Biochemist: A phenylalanine in a loop stands out at this site on the target, a bacterial DUF433 domain-containing protein. The binder is a helical minibinder of 83 residues.

The target sequence is MRPTANLHSDLSPEELPAYAIPRAAALTRLSPSTLRLWACGDGDHKALFKPASRAPLALSFSNLIEAFVLASMRRVHGISMQRVRKALRFVGEELGYARPLIHARFRTDGAHLFVQHADRLLDINSEGQAVLRQVLDASLQRIDWEGDLAARLYPWVRGGALARQPKTIVVDPRRGFGHPVITGTGVEARIVAERYRAGESITALATDYALGIEQIEDAIRCEMREAA

The starting binder is MSKEDVKPLEDYFKKMFDYLEYSKSKENKKNALSGIYNSGRISAEEGYFELFSILEKFLKEYNISEEHKEMVKEYLEEIRKIQ

Predicted structure:
């Protein structure tokens, strides 16, 4: 093993291993077993993305983006995630990207191509295509893009329909080791949740941080979803 | 799942320490330190306790700045508390 050409390239914070499966599953609203299957595959299923590390299994921020968008597509009735994998390969070949979901052009050109070909590639009808477009648009609006790449994720922390939620919690790989924080602050969601579990009320926490009740509630929700 | 299969972890830490010693880029070194912390933390959570001996070995073998040595030592102290 020698220092290689990679030593002269930039290390990307977006690609460093940063999230164990339980945390990544909580942030993407997946079960840990589903996310592990998507990252690693099994004898019957090919992996949907390549994890930043396999031993230990760990996801990068870019993997989190991939899982987040894939999780939204899973909500379409009757969709096959293995067909989604193949369809994304097609879109990636058309756009020149091995990993189309992390690129800004997916939001425009890639999503259009993906939905345009959904009947052939995904075996879904026109009603399913409309739902697919809706869930893709909603999930892609939860991602901030800087240049060509995804830069920040606003995870869904509230249950319910596709209706817009405020962007109360943000994940940024360039800040705080990528831990979720309350947007516009340096307050880590995990610290709020720890104080809540220690017995502090939501009202007391909101007063102490000079933040809104909903911001405190969302920080707690964000951390309470972490799978065991 | 086998703990004998720590070669990928050792190779990852080696790559990060190569950046700490040989890179001219302060940003690459900052990101390498983050990689060491993240992978060390996740490894400890997953029971790959060989992370400690591997990092201690590389701290002795590599010629990195004292500032960076102290940061890695602080990371190791924090990670030990996970257990």
């Amino acid at each position: 093993m020698r220092p290689t050409a990679n030593l002269h390239s930039d290390l990307s914070p977006e690609e460093l291993p940063a999230y164990a499966i339980p945390r990544a599953a909580a942030l993407t609203r997946l079960s840990p077993s589903t996310l592990r299957l998507w990252a690693c595959g099994d004898g019957d299923h090919k992996a949907l993305f390549k994890p930043a590390s396999r031993a230990p299994l760990a996801l990068s921020f870019s993997n989190l983006i991939e899982a987040f968008v894939l999780a939204s597509m899973r909500r379409v009735h009757g969709i096959s995630m293995q067909r989604v994998r193949k369809a994304l390969r097609f879109v990636g070949e058309e756009l020149g990207y091995a990993r189309p979901l992390i690129h800004a052009r997916f939001r425009t050109d890639g999503a259009h191509l993906f939905v345009q070909h959904a009947d052939r590639l995904l075996d879904i009808n026109s009603e399913g295509q409309a739902v697919l477009r809706q869930v893709l648009d909603a999930s892609l609006q939860r991602i901030d893009w800087e240049g060509d790449l995804a830069a920040r994720l606003y995870p869904w922390v509230r249950g319910g329909a596709l209706a817009r939620q405020p962007k109360t919690i943000v994940v940024d790989p360039r800040r705080g080791f990528g831990h979720p924080v309350i947007t516009g602050t340096g307050v880590e969601a995990r610290i709020v949740a720890e104080r809540y579990r220690a017995g502090e009320s939501i009202t007391a926490l909101a007063t102490d941080y000079a933040l809104g009740i909903e911001q405190i509630e969302d920080a707690i929700r964000c951390e309470m979803r972490e799978a065991a | 799942m086998s703990k004998e299969d720590v070669k990928p972890l050792e190779d990852y830490f080696k790559k990060m320490f190569d950046y700490l010693e040989y890179s001219k880029s302060k940003e690459n070194k900052k990101n390498a330190l983050s990689g060491i912390y993240n992978s060390g933390r996740i490894s400890a959570e997953e029971g790959y306790f060989e992370l400690f001996s591997i990092l201690e070995k590389f701290l002795k073998e590599y010629n990195i700045s004292e500032e960076h040595k102290e940061m890695v030592k602080e990371y190791l102290e924090e990670i030990r508390k996970i257990q």

What are your answers based on?

Structural biologist: All the structures and effects on binding are computed predictions, not laboratory measurements. Each mutant is compared with the working design, meaning the best binder so far.

Biochemist: What is the expected effect of Tyr12Leu, in the binder's first helix?

Structural biologist: It is expected to diminish binding greatly. Tyr12 rests against target Pro17, and with leucine there is no reliable bound arrangement. Aromatic rings stack well on proline, and a shorter, branched side chain probably cannot replace that flat face. Tyrosine stays.

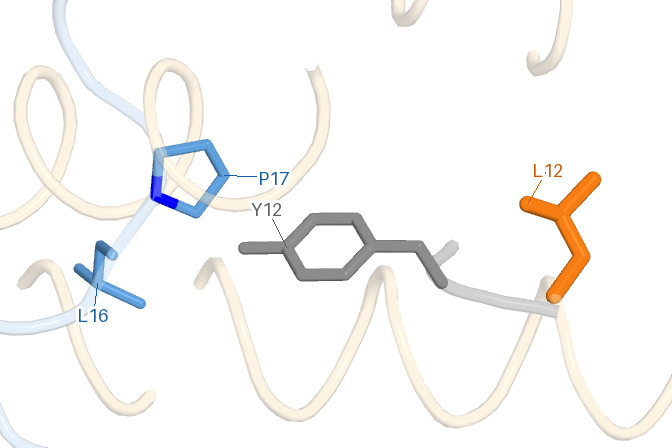
Tyr12Leu laid onto the working design's pose near target Leu16 and Pro17, with the old side chain gray, the new one orange and target residues blue. The close-ups each come from a single predicted structure, whose polar contacts are dashed; the description keeps to bonds found in a majority of the models.

Biochemist: Say what Asn28Leu, in the second helix, does to the interaction.

Structural biologist: Nothing notable; the predicted interaction holds. Asn28 hydrogen-bonds to the backbone of target Ser9 and Leu11 and touches Asp10, whereas leucine lies against target Leu7 and Leu11. Binder Lys15 also gains a salt bridge to target Asp10, while binder Glu46 loses touch with target Pro56. The gains and losses seem to cancel, and asparagine is kept.

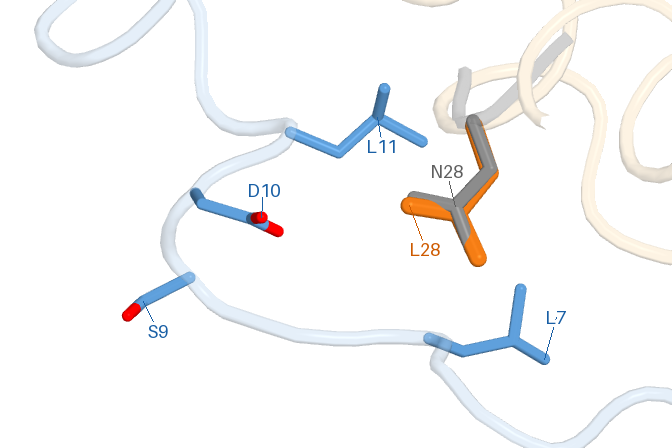
Asn28Leu with target Leu7, Ser9, Asp10 and Leu11.

Biochemist: Is Ser43Glu, further along that helix, expected to increase affinity?

Structural biologist: No, a large decrease is expected. Ser43 only grazes target Pro56, and the glutamate mutant cannot be placed on the target with confidence. A proline ring offers a carboxylate nothing in exchange for lost water, which may be the trouble.

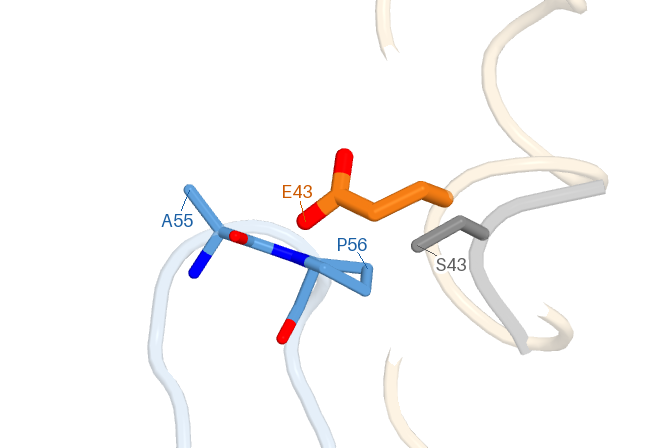
Ser43Glu overlaid on the working design's pose beside target Ala55 and Pro56.

Biochemist: How does Ile42Lys, next door, affect the thermodynamic favourability of binding?

Structural biologist: It goes down sharply in the prediction. Ile42 nestles among target Ala18, Tyr19, Ala20, Pro56 and Ala58, and with lysine no convincing complex emerges. I infer that this largely nonpolar patch suits a branched hydrocarbon and resists burying a charge.

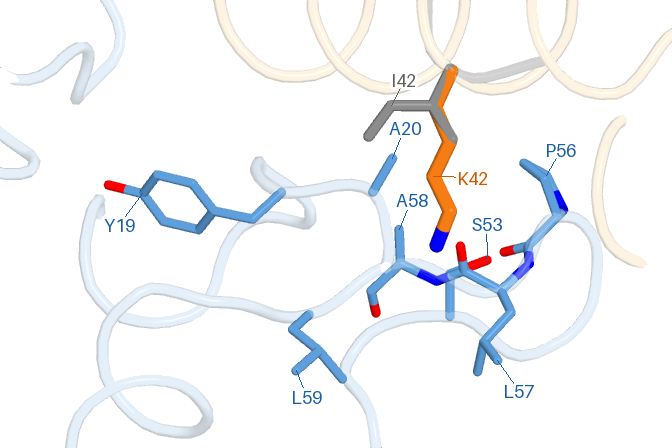
Ile42Lys overlaid on the working design's pose among target residues including Tyr19, Ala20, Pro56 and Ala58.

Biochemist: What effect should Tyr22Pro have, at the end of the first helix?

Structural biologist: It is expected to weaken binding severely. Tyr22 leans on target Pro3 and Leu7, while the mutant's position on the target is uncertain. Proline removes both the aromatic ring and a backbone hydrogen-bond donor, so lost packing or a distorted helix could be responsible.

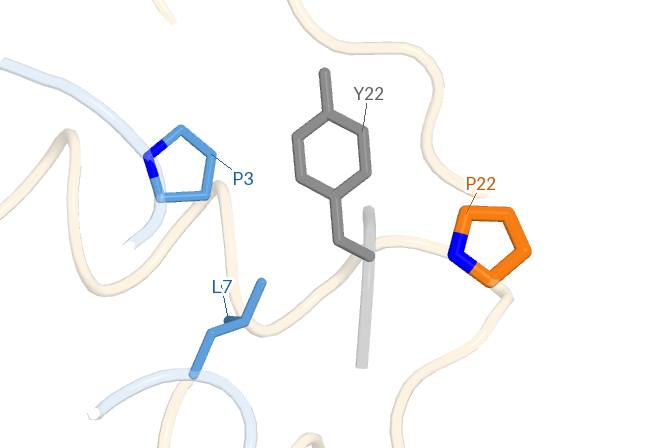
Tyr22Pro superimposed on the working design's pose with target Pro3 and Leu7.

Biochemist: What does Ser43Asp do to the interaction?

Structural biologist: It loosens the modelled interaction greatly. Serine's light touch on target Pro56 gives way to a complex too uncertain to interpret. Two acids of different lengths now fail here, which points to charge more than reach.

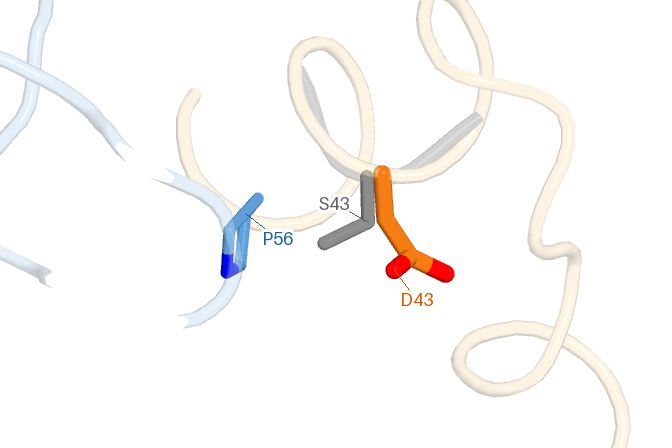
Ser43Asp laid onto the working design's pose beside target Pro56.

Biochemist: Should Tyr48Leu, in the loop after the second helix, raise affinity?

Structural biologist: No, a steep fall is predicted. Tyr48 contacts target Pro56, and the leucine mutant has no dependable docking. This may be another aromatic ring suited to a proline, though the tyrosine could also support the binder's own fold.

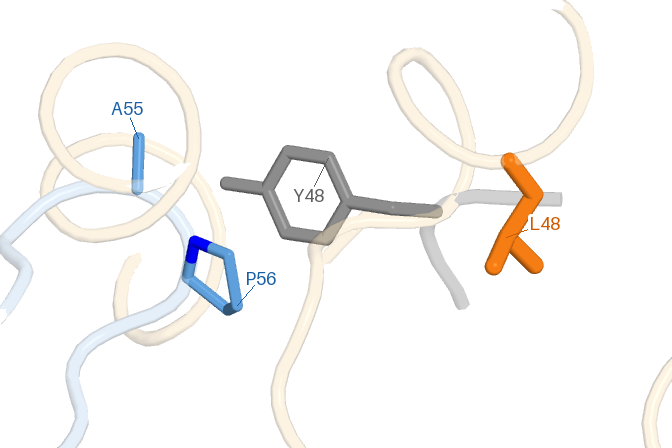
Tyr48Leu overlaid on the working design's pose near target Ala55 and Pro56.

Biochemist: How does the favourability of binding respond to Gly35Ile, in the middle of the second helix?

Structural biologist: It is computed to drop a long way. Gly35 just brushes target Leu16, and with isoleucine the binding mode is unresolved. Glycine probably lets the helix approach closely, leaving little room for a bulky side chain. The starting binder is still the working design.

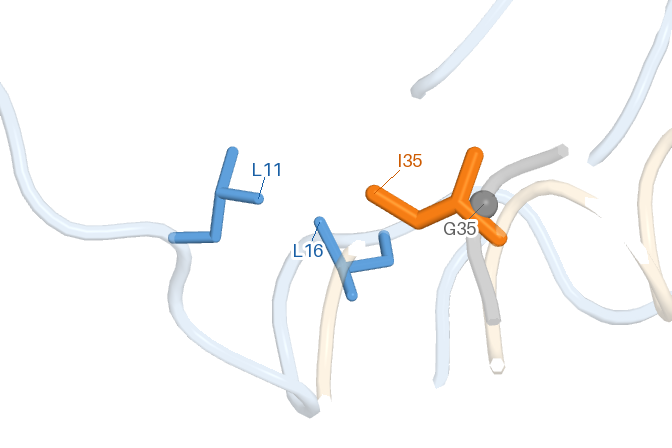
Gly35Ile with target Leu11 and Leu16.

Biochemist: What is the expected effect of Ser43Leu?

Structural biologist: It is expected to enhance binding greatly. Leucine packs against target Pro56, which serine hardly reaches. Elsewhere, binder Lys14 meets target Thr4, and binder Asp18 gains contact with target Pro3 and a hydrogen bond to the Thr4 backbone. Binder Asn28 loses its bond to target Ser9. Leucine resembles aspartate in shape, so the contrast suggests that this spot favors a nonpolar surface. This mutant becomes the working design.

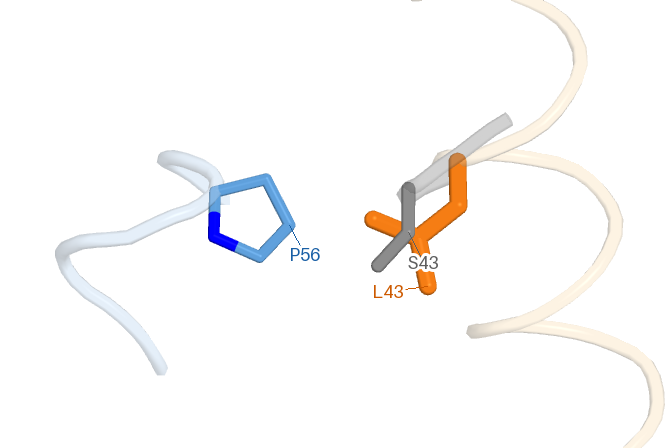
Ser43Leu beside target Pro56.

Biochemist: Tell me what Lys24Asp, in the loop between the first two helices, does to the interaction.

Structural biologist: The interaction is predicted to stay about the same. Neither residue keeps a steady contact with the target, which probably explains why reversing the charge matters so little. Lysine remains.

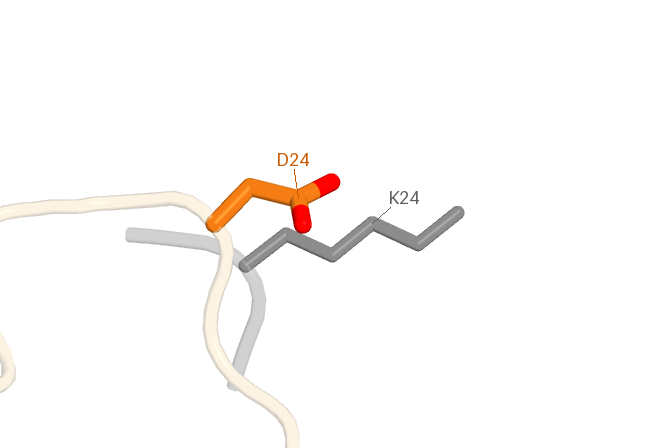
Lys24Asp, with no target residue close enough to draw.

Biochemist: Is Asp5Glu, in the first helix, expected to increase affinity?

Structural biologist: No, essentially no change is expected. The substitution keeps the charge and adds one methylene group, and neither side chain engages the target consistently in this comparison. It is not carried forward.

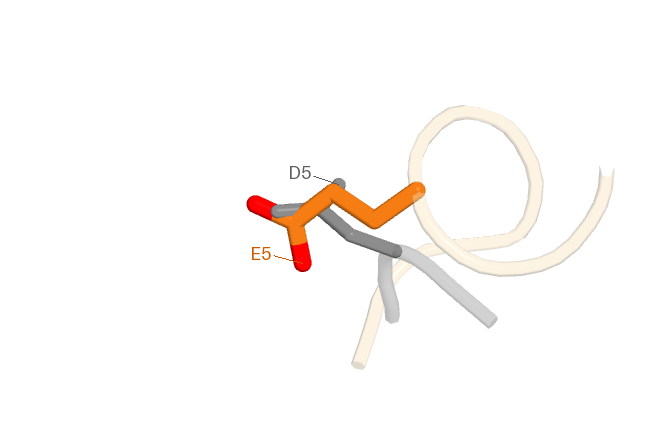
Asp5Glu, with no target residue near enough to show.

Biochemist: How does Glu27Lys, early in the second helix, affect the favourability of binding?

Structural biologist: The predicted favourability goes far down. Glu27 forms a salt bridge with target Arg174, whereas lysine finds no lasting partner. Binder Lys30 also loses its hydrogen bond to that arginine's backbone. A positive charge facing another plausibly unsettles this part of the interface.

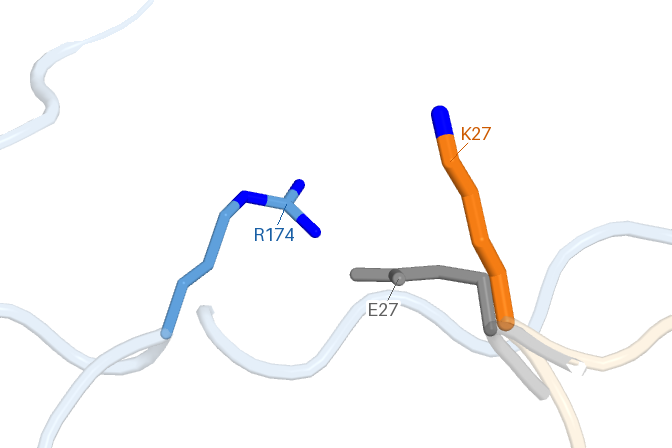
Glu27Lys with target Arg174.

Biochemist: What should Asp18Trp, in the first helix, do to binding?

Structural biologist: It is expected to diminish binding greatly. In the working design, Asp18 touches target Pro3 and Leu7 and hydrogen-bonds to both the backbone and side chain of target Thr4. The mutant yields no trustworthy complex. Tryptophan cannot accept hydrogen bonds as a carboxylate does, and its bulk may crowd the target's N-terminal stretch.

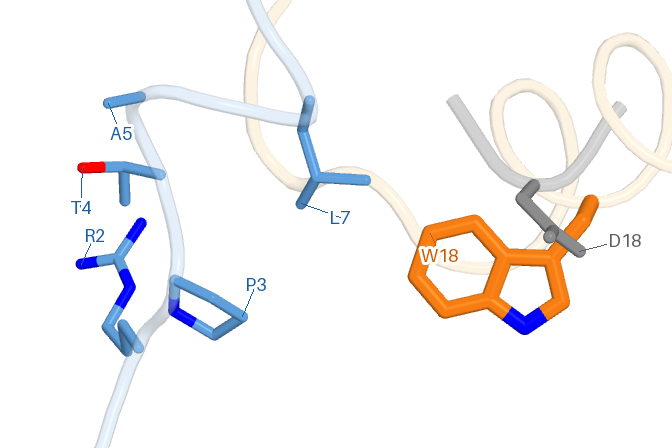
Asp18Trp with target Arg2, Pro3, Thr4, Ala5 and Leu7.

Biochemist: Say what Ser23Pro, just past the first helix, does to the interaction.

Structural biologist: It loosens the predicted interaction drastically. Ser23 only skims target Leu7, so direct contact does not explain why the mutant has no clear placement. Proline may force the loop into a shape that misaligns the neighbouring helices.

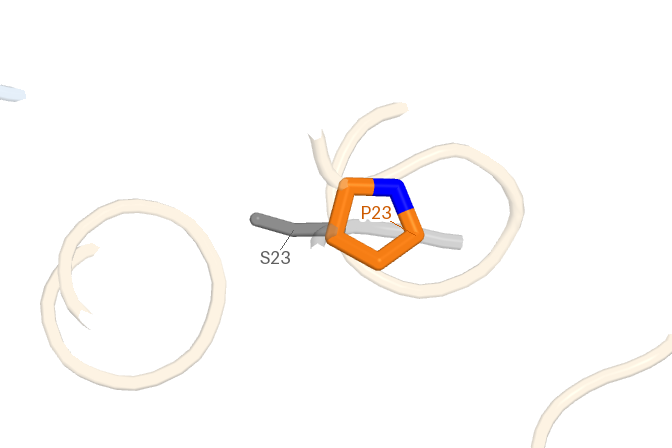
Ser23Pro, with no target residue close enough to draw.

Biochemist: Is Ser39Met, in the second helix, expected to increase affinity?

Structural biologist: Yes, an increase is expected. Serine scarcely reaches target Pro17, while methionine lies against both Pro17 and Pro56. Its flexible, nonpolar chain appears to bridge the two rings, outweighing the lost contact between binder Lys14 and target Thr4. The substitution joins the working design.

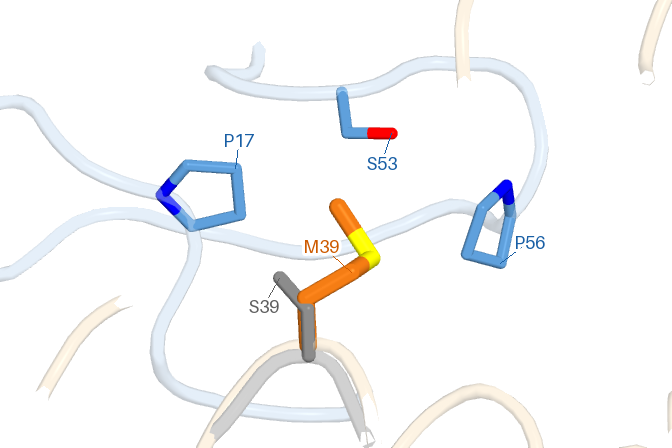
Ser39Met with target Pro17, Ser53 and Pro56.

Biochemist: Which design is best overall?

Structural biologist: Ser39Met/Ser43Leu, which has a confidently modelled interface and is predicted to bind far better than the starting binder.

Its sequence is MSKEDVKPLEDYFKKMFDYLEYSKSKENKKNALSGIYNMGRILAEEGYFELFSILEKFLKEYNISEEHKEMVKEYLEEIRKIQ

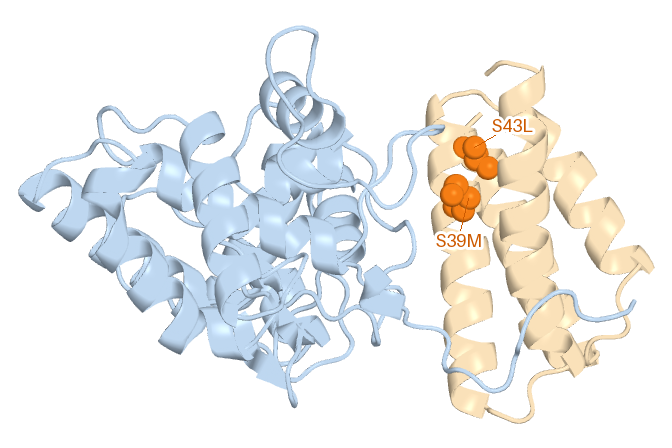
The whole final complex, with the target pale blue, the binder pale orange and the Ser39Met/Ser43Leu side chains as orange spheres.

Biochemist: So what does this target want from a binder?

Structural biologist: The predictions favor nonpolar cover over target Pro17, Pro56 and their neighbours, supplied by binder Met39, Ile42 and Leu43, with tyrosine preferred to leucine at binder positions 12 and 48. They also favor two acidic anchors on the binder: Asp18 for target Thr4, and Glu27 for target Arg174. Binder Tyr22 covers target Pro3 and Leu7. The target's loop phenylalanine, Phe177, meets binder Ser34, Tyr37, Asn38 and Tyr75, though no mutant tests those positions.

On the binder, the predictions argue against an acid at 43, lysine at 27 or 42, bulky replacements for Asp18 or Gly35, and proline at 22 or 23. Positions 5, 24 and 28 tolerate the substitutions tried without benefiting. The predicted gains come where a serine that hardly reaches a target proline gives way to a nonpolar side chain long enough to rest on it.